# A nanobody against endonuclease 4, variant by variant

The target is endonuclease 4 from Methanobacteriales, a DNA repair enzyme. The binding site spans helices and adjoining loops that mix charged, polar and hydrophobic side chains.

Target sequence: MKIGFSSLALFMKPLDKIFQIAKKDGFAGIEILCEGPYWPRYLINNRKKLKIDEIADLAKSCNIEIFLHAPTIDLNPASMNKGIRDETEKQTIETLNLADILNAEAITTHPGMVHRRERRIRDLAIEYSIETLKNCQDYADDIGITLSIENMPKKFSYLANCPVEHKMIVENVGSSATIDWGHANTYKNPLDILKTHNIAYFHLNDNNGLKDQHLLLGEGTSNFNYEILKCIDMGIIELNSYEDVLKSKKFLITQLGSENK

Starting nanobody: QVQLQESGGGLVQAGSSLRLACAATGSDDDILPIGWYRQAPGKQRGMVAIIRSNGKLVYADSVKGRFTISRDNAKNTVYLQMNSLKPEDTATYYCHARTIYERGGEEVFANYWGQGTQVTVSS

Modelled complex:
């Protein structure tokens, strides 16, 4: 498995610096968190000024694969508000267009949220999420970019907060899946998430099984099945500090090497 | 005006090969075809093969190992070599191109489609 990290750990740094740091420290991938300074509309509309094409060239020359995490702040593909669903679709498509410019391997999106525990509200939200993301999937197919839907932590407000629901949404949208191991560790049977077809890549972080804490790999209770990790091409370490990303990379390399036998 | 011209379709027997070509013509020499799509009667248009700008090739699962996409940048032309053709490959095949242009201070992505070439595979 190749090892990369999320730009979350270096948030606010210019993209060219993030790629230079990743090359220096031997990372094979970067997932750009498309919020704030990395917002797709901002990058696209300032493409020449921000030298976005040079970022794509830098990644290629460094042999670093690019992934994008679509914006989620104030967005919801499952919203009861059509205006919010339409804006979410628009910004997901803008993220796909940025992926095309950057030659990214895939984008990751969230399936959405609900604000009430009522079953009928959840069923409608799932229907809206599938409709919104299916439109995005059709666009992704037209441009040959992988759209990938992430499993969410076990919390009532998240859609795809369990393996069965995540699989159902992925299948109905026709997308790939991003498997977040930290999110899965909040489930009753975490490894059931691996029954989803078309796994594009992993998000890697740890926790104690109760909350999505983003602990160092190995400091929580996550059962990292290293034989399965070896079968997937890319794992993105998703942590808040670059120091923790480096420690977690070292831990992963040690664990993957010790299990070659 | 940008035009995408497909050629190379026809009627063939199962197991045969065909080679489709798509050339971009008109005043805009910067527009390159990027891929092939197909539409069978009563079905939605679906991706067959795409060349991304970094050279990565993307194929539909139903055609992997049988079809090969290639590009001649000097001729603004994209090719689809179709081997081991099956009756299920019967469709109108469309060429696709993308470009980016500015409108009102905003980057806009434009998609161009050819008129299509018919491929019919008899058993």
């Amino acid at each position: 498995m190749k090892i990369g990290f999320s730009s979350l750990a270096l948030f606010m740094k210019p993209l060219d610096k993030i790629f230079q740091i990743a090359k220096k420290d031997g990372f094979a991938g970067i997932e750009i968190l498309c919020e704030g300074p990395y917002w797709p509309r901002y990058l696209i509309n300032n493409r020449k000024k921000l030298k976005i094409d040079e970022i794509a060239d830098l990644a290629k020359s460094c042999n670093i694969e690019i992934f994008l995490h679509a914006p989620t702040i104030d967005l919801n593909p499952a919203s009861m508000n059509k205006g919010i669903r339409d804006e979410t679709e628009k910004q997901t498509i803008e993220t796909l267009n940025l992926a095309d410019i950057l030659n990214a391997e895939a984008i990751t999106t969230h399936p959405g949220m609900v604000h009430r525990r009522e079953r009928r509200i959840r069923d409608l939200a799932i229907e809206y999420s599938i409709e919104t993301l299916k439109n995005c999937q059709d666009y992704a197919d037209d441009i040959g970019i992988t759209l990938s839907i992430e499993n969410m932590p076990k919390k009532f407000s998240y859609l795809a907060n369990c393996p069965v629901e995540h699989k159902m949404i992925v299948e109905n949208v026709g997308s790939s899946a991003t498997i977040d191991w930290g999110h899965a560790n909040t489930y009753k049977n975490p490894l059931d998430i691996l029954k989803t077809h078309n796994i594009a890549y992993f998000h890697l972080n740890d926790n104690n099984g109760l909350k999505d804490q983003h602990l160092l790999l190995g400091e929580g209770t996550s059962n990292f099945n290293y034989e399965i990790l070896k079968c997937i091409d890319m794992g993105i370490i998703e942590l808040n500090s670059y120091e923790d990303v480096l420690k977690s990379k070292k831990f992963l390399i040690t664990q993957l090497g010790s299990e070659n036998k | 005006q940008v035009q995408l011209q497909e050629s190379g379709g026809g009627l063939v027997q199962a197991g045969s090969s065909l080679r489709l070509a798509c050339a971009a013509t008109g005043s805009d020499d910067d527009i390159l075809p990027i891929g092939w799509y197909r539409q069978a009667p009563g079905k939605q248009r679906g991706m067959v093969a795409i060349i991304r700008s970094n050279g990565k090739l993307v194929y539909a699962d139903s055609v992997k190992g049988r079809f090969t996409i290639s590009r001649d940048n000097a001729k603004n032309t994209v090719y689809l070599q179709m081997n081991s053709l099956k009756p299920e490959d019967t469709a109108t095949y469309y060429c696709h191109a993308r470009t980016i242009y500015e409108r009102g201070g905003e980057e806009v992505f434009a998609n161009y489609w050819g008129q299509g070439t018919q491929v019919t595979v008899s058993s």

Every structure and every effect on binding here is a computed prediction, not a measurement. Residues are numbered sequentially along each chain, without an antibody numbering scheme.

The nanobody initially engages through its binding loops CDR2 and CDR3, plus framework residue Y37. Mutations are always in the binder, and each variant is built on and compared with the working design, the best so far.

Variant 1. R52G+S53A+R98K is predicted to weaken binding greatly. Beforehand, binder R52 hydrogen-bonds to the target's A104 backbone, binder S53 to target N103, and binder R98 to target N97 and Y139. Afterward the nanobody cannot be placed reliably. Lost polar contacts are a plausible cause, though no single mutation can be blamed.

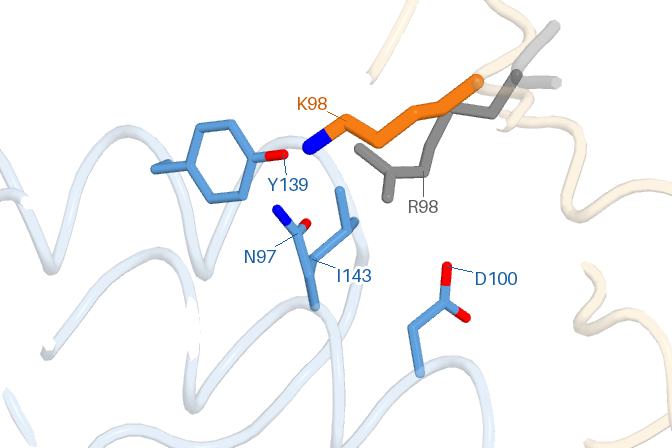
R98K is laid onto the earlier pose, with the old side chain gray, the new one orange, and target N97, D100, Y139 and I143 blue. Throughout, dashed lines are the polar contacts of just the one model drawn; some don't hold up in repeat predictions, and the text doesn't count them.

Variant 2. Against the working design, R98M loses heavily on predicted affinity. Besides its hydrogen bonds, this CDR3 arginine forms a salt bridge with target D100 and rests against target I143. Methionine yields no dependable complex, suggesting that a long hydrophobic chain cannot replace arginine's charged, hydrogen-bonding tip.

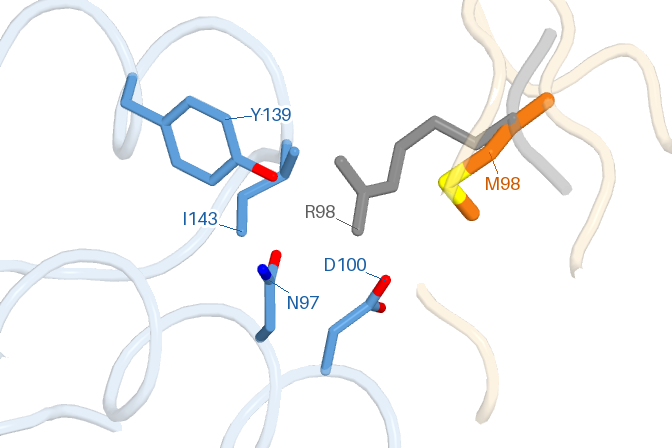
R98M is overlaid on the earlier pose beside target N97, D100, Y139 and I143.

Variant 3. Grafting I100L+E107V onto the working design improves its predicted grip. In CDR3, isoleucine lies against target I101, whereas leucine meets target R47. Valine keeps glutamate's contact with target I44 and its backbone hydrogen bond to target N45. An uncharged side chain may suit that spot better, but the mutations are not tested separately. Both carry forward.

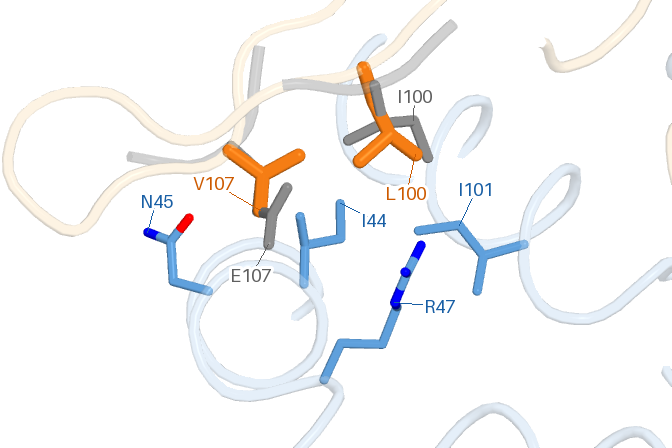
I100L+E107V is shown with target I44, N45, R47 and I101.

Variant 4. L32I+R52K+R98Q is worth a look, because it severely impairs modelled binding. Binder L32 only grazes target D100, but both arginines form salt bridges with it in the working design. No credible binding arrangement remains, perhaps because glutamine lacks the charge and lysine lacks arginine's broad hydrogen-bonding group.

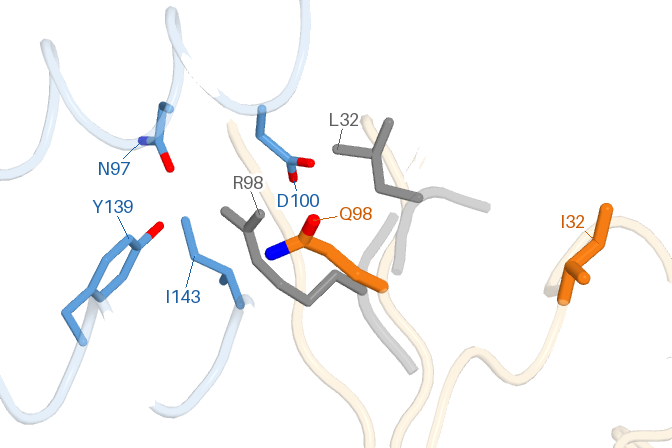
L32I+R98Q is laid onto the earlier pose near target N97, D100, Y139 and I143.

Variant 5. With H96Y, the result is a looser predicted binder than the working design. This CDR3 histidine brushes target D142, and tyrosine only skims target D142 and I143. Meanwhile binder P33 loses its packing against target D100, so the larger ring may shift the interface while adding little.

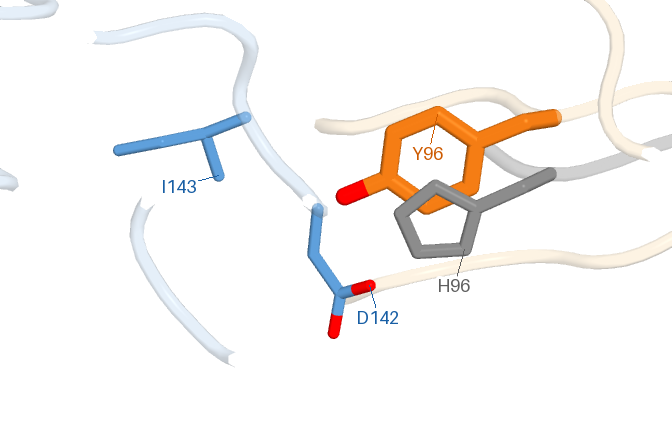
H96Y appears beside target D142 and I143.

Variant 6. In the computational screen, L100R+V107I is predicted to weaken binding sharply. The leucine lies against target R47 and the valine against target I44, while the variant has no reliable placement. Repulsion between arginines is one possible cause, and extra bulk at binder position 107 is another.

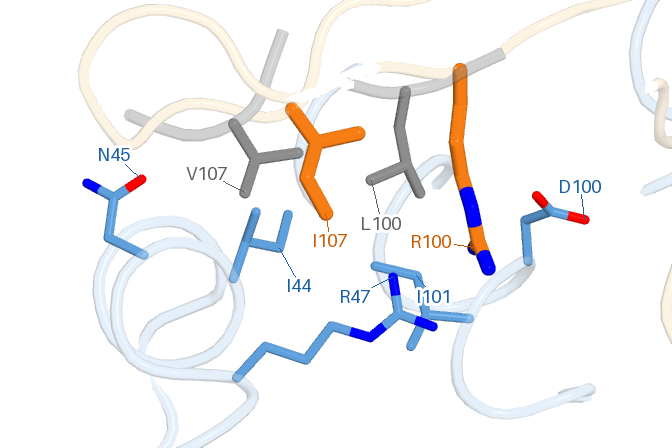
L100R+V107I is shown with target I44, N45, R47, D100 and I101.

Variant 7. Compared with the working design, I50R+E106S+V107I loses badly on computed affinity. Binder I50 lightly touches target D141 through G144, binder E106 grazes target N45, and binder V107 meets target I44. The new complex is too uncertain to interpret. V107I again accompanies a large loss, but is not isolated.

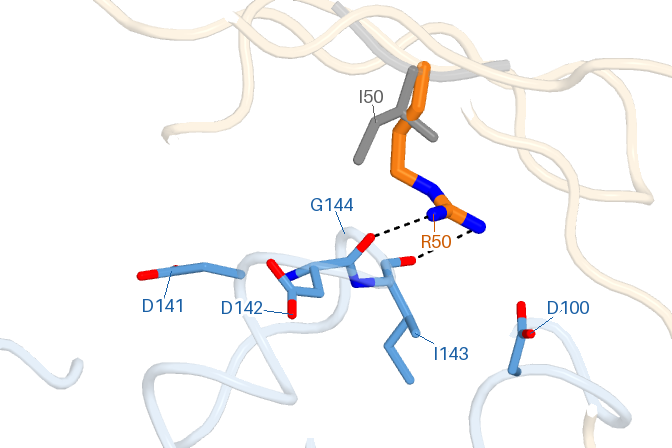
I50R is drawn with target D100 and D141 through G144.

Variant 8. Adding S53R to the working design tightens its modelled hold. This CDR2 serine scarcely reaches target D100 and N103. Arginine forms a salt bridge with target D53 and hydrogen-bonds to the target's I101 backbone, gains that apparently outweigh its closeness to the positive target R47. S53R is kept.

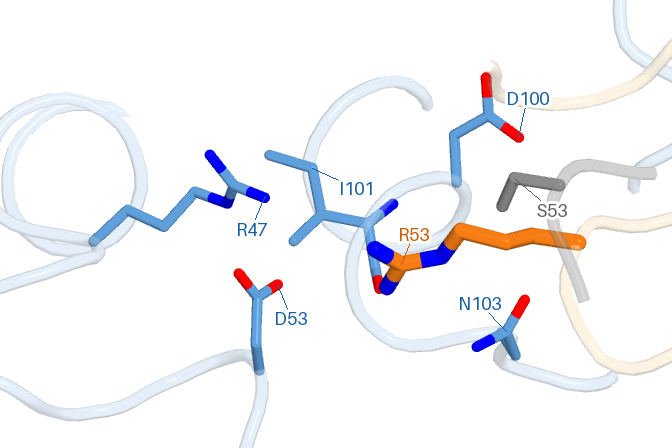
S53R appears among target R47, D53, D100, I101 and N103.

Variant 9. D30F deserves attention, because it is predicted to impair binding severely. The CDR1 aspartate forms a salt bridge with target R47, and with phenylalanine no trustworthy complex emerges. The charge pair probably matters, although the ring's bulk could also interfere.

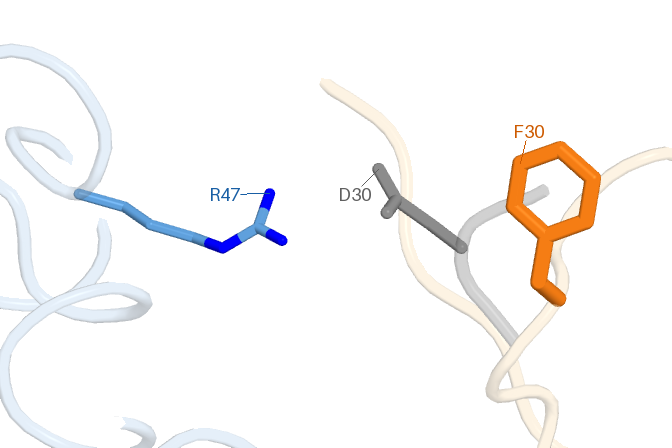
D30F is overlaid on the earlier pose beside target R47.

Variant 10. Evaluating R53E+K56T+G105F gives a far looser predicted binder. Binder R53 and K56 pair with target D53 and E105 respectively, while binder G105 skims target N45. The variant finds no convincing placement, plausibly because one positive charge is reversed and another removed opposite acidic residues.

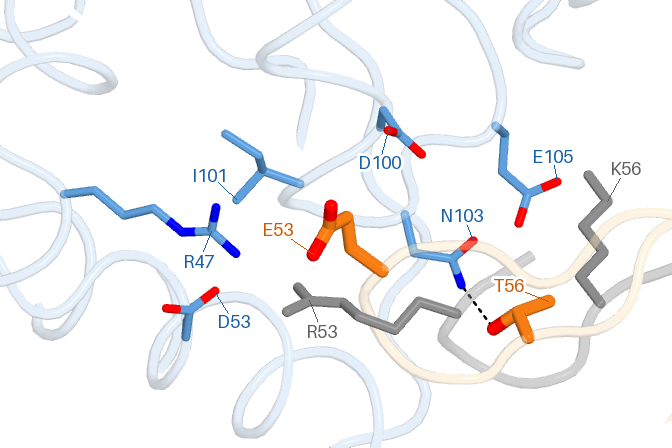
R53E+K56T is shown with target R47, D53, D100, I101, N103 and E105.

Variant 11. R52S is predicted to weaken binding greatly. Arginine forms a salt bridge with target D100, bonds to the target's A104 backbone and lies against target I145, whereas serine merely brushes target G144. Binder R53 switches from target D53 to D100, and binder L32 and P33 lose their packing there. The arginine therefore seems to organize its neighbours too.

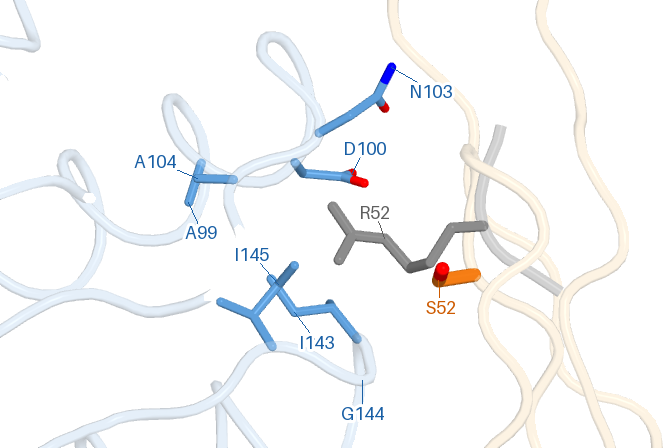
R52S is drawn with target residues including D100, A104, G144 and I145.

Variant 12. Against the working design, D30A+R53K+E102D loses on predicted affinity. Alanine gives up the salt bridge to target R47, and lysine only grazes target N103 instead of bonding to target D53 and I101. Binder position 102 loses its faint contact with target K48, and binder N54 its backbone hydrogen bond to target K60. In this combination, keeping a positive charge does not preserve arginine's contacts.

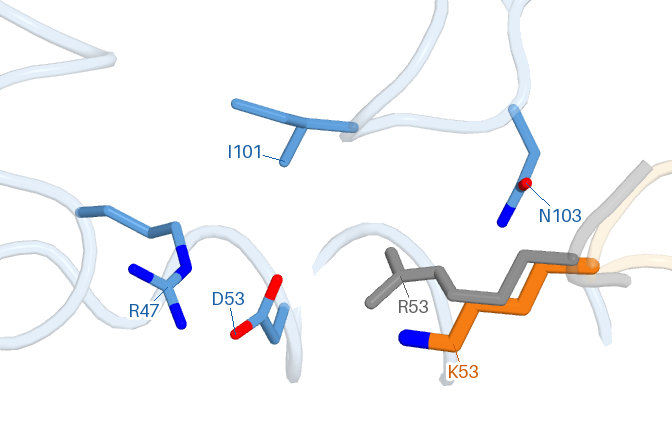
R53K appears with target R47, D53, I101 and N103.

Variant 13. Grafting R53H+L100F+V107Y onto the working design loosens its computed grip drastically. Rings replace the arginine paired with target D53, the leucine against target R47 and I101, and the valine against target I44. Crowding or lost charge could be responsible, but there is no dependable structure to distinguish them.

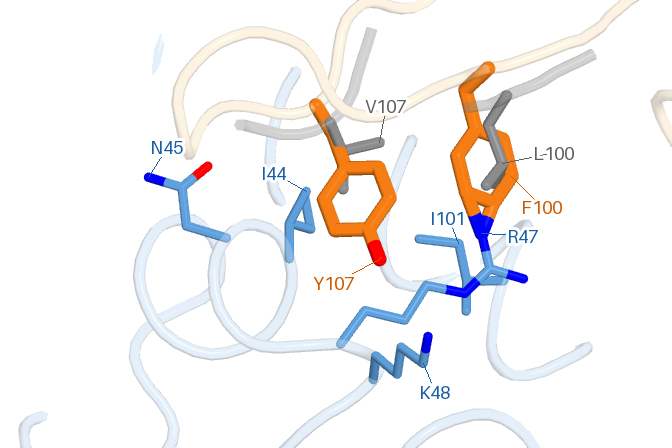
L100F+V107Y is shown beside target I44, N45, R47, K48 and I101.

Variant 14. I50Y+K56R+G105Q merits a look, because it impairs predicted binding. Binder position 50 shifts its packing from target G144 to I143, position 56 keeps its salt bridge with target E105, and position 105 still skims target N45. Binder E102 gains a salt bridge with target K48, but binder D30 and L32 lose their holds on target R47 and D100 respectively. Those CDR1 losses may outweigh the gain.

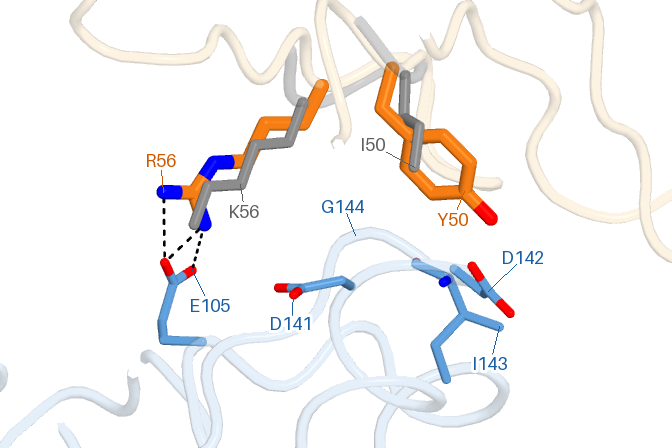
I50Y+K56R is drawn with target E105 and D141 through G144.

Variant 15. With P33N, the result is a tighter predicted binder than the working design. The CDR1 proline simply rests against target D100, whereas asparagine hydrogen-bonds to it, and binder V58 gains packing against target G144. An amide donor likely suits the carboxylate better than proline's ring does. P33N carries forward.

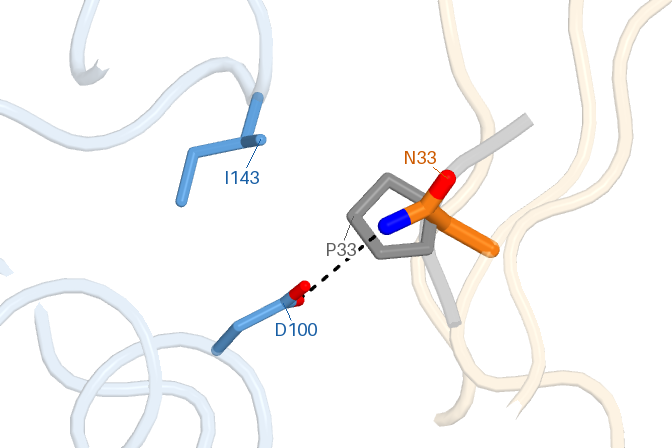
P33N appears beside target D100 and I143.

Variant 16. In the screen, R52P+R98W+G105F is predicted to weaken binding profoundly. Both arginines paired with target D100 disappear, and a ring replaces the glycine near target N45. The nanobody cannot be positioned with confidence, consistent with the earlier losses from replacing either arginine alone.

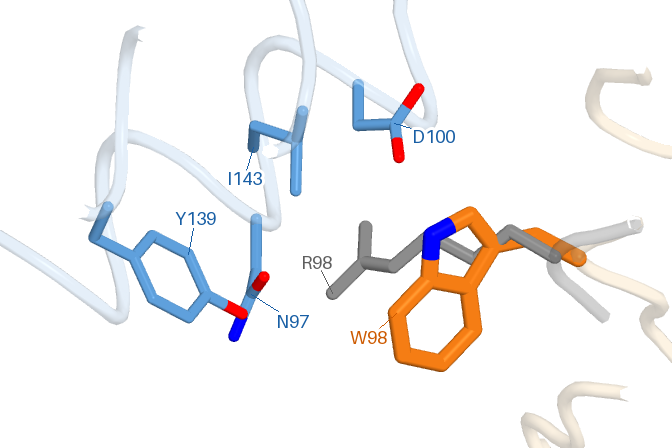
R98W is laid onto the earlier pose with target N97, D100, Y139 and I143.

Variant 17. Against the working design, N54V+Y101I+N111S wins on predicted affinity. In CDR2, valine keeps the backbone hydrogen bond to target K60 and contact with target N103, while trading packing against target K60 for A56. Binder R53 moves its salt bridge from target D53 to D57, and its hydrogen bond from the target's I101 backbone to that of D53. Binder positions 101 and 111 make no lasting contact before or after, so contacts cannot explain any part they play. All three mutations are kept, without individual credit.

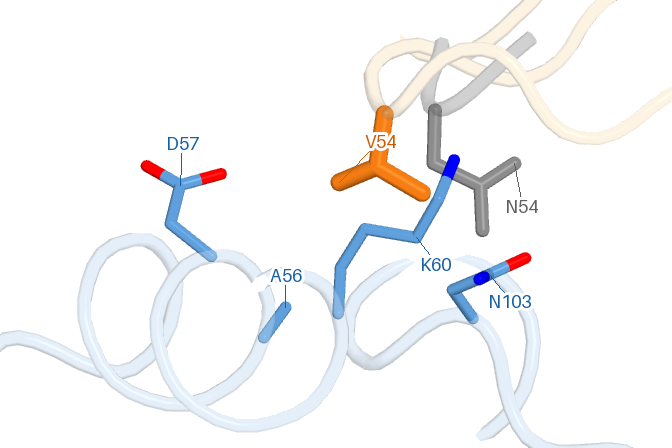
N54V is shown with target A56, D57, K60 and N103.

The best design overall is variant 17, which carries P33N+S53R+N54V+I100L+Y101I+E107V+N111S. Its interface is confidently modelled, and it is predicted to bind far better than the starting nanobody.

Final sequence: QVQLQESGGGLVQAGSSLRLACAATGSDDDILNIGWYRQAPGKQRGMVAIIRRVGKLVYADSVKGRFTISRDNAKNTVYLQMNSLKPEDTATYYCHARTLIERGGEVVFASYWGQGTQVTVSS

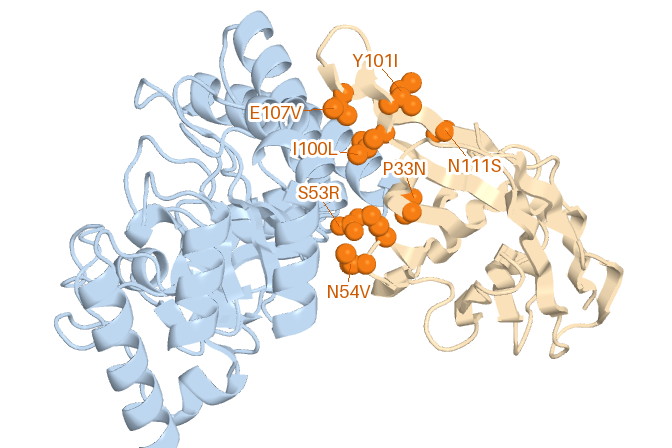
The whole final complex shows the target in pale blue and the binder in pale orange, with side chains that differ from the start as orange spheres.

The predictions favor arginine at binder positions 52, 53 and 98, each supported by a single-mutation variant. In the final model, binder R98 ties together target N97, D100, Y139 and I143, binder R52 engages the target loops at N103, G144 and I145, and binder R53 reaches target D53 and D57. Around them, the models favor a hydrogen-bond donor at binder 33 for target D100, an acid at binder 30 for target R47 and K48, and a positive charge at binder 56 for target E105.

Packing comes from moderate aliphatic side chains at binder 32, 54, 58, 100 and 107, along with binder Y37 and F109, which are never varied. The predictions argue against replacing the key arginines, removing the acid at binder 30 or placing tyrosine at binder 96. More tentatively, since the evidence comes from combined mutations, they disfavor extra bulk at binder 50, 100, 105 and 107, and a positive charge at binder 100 facing target R47.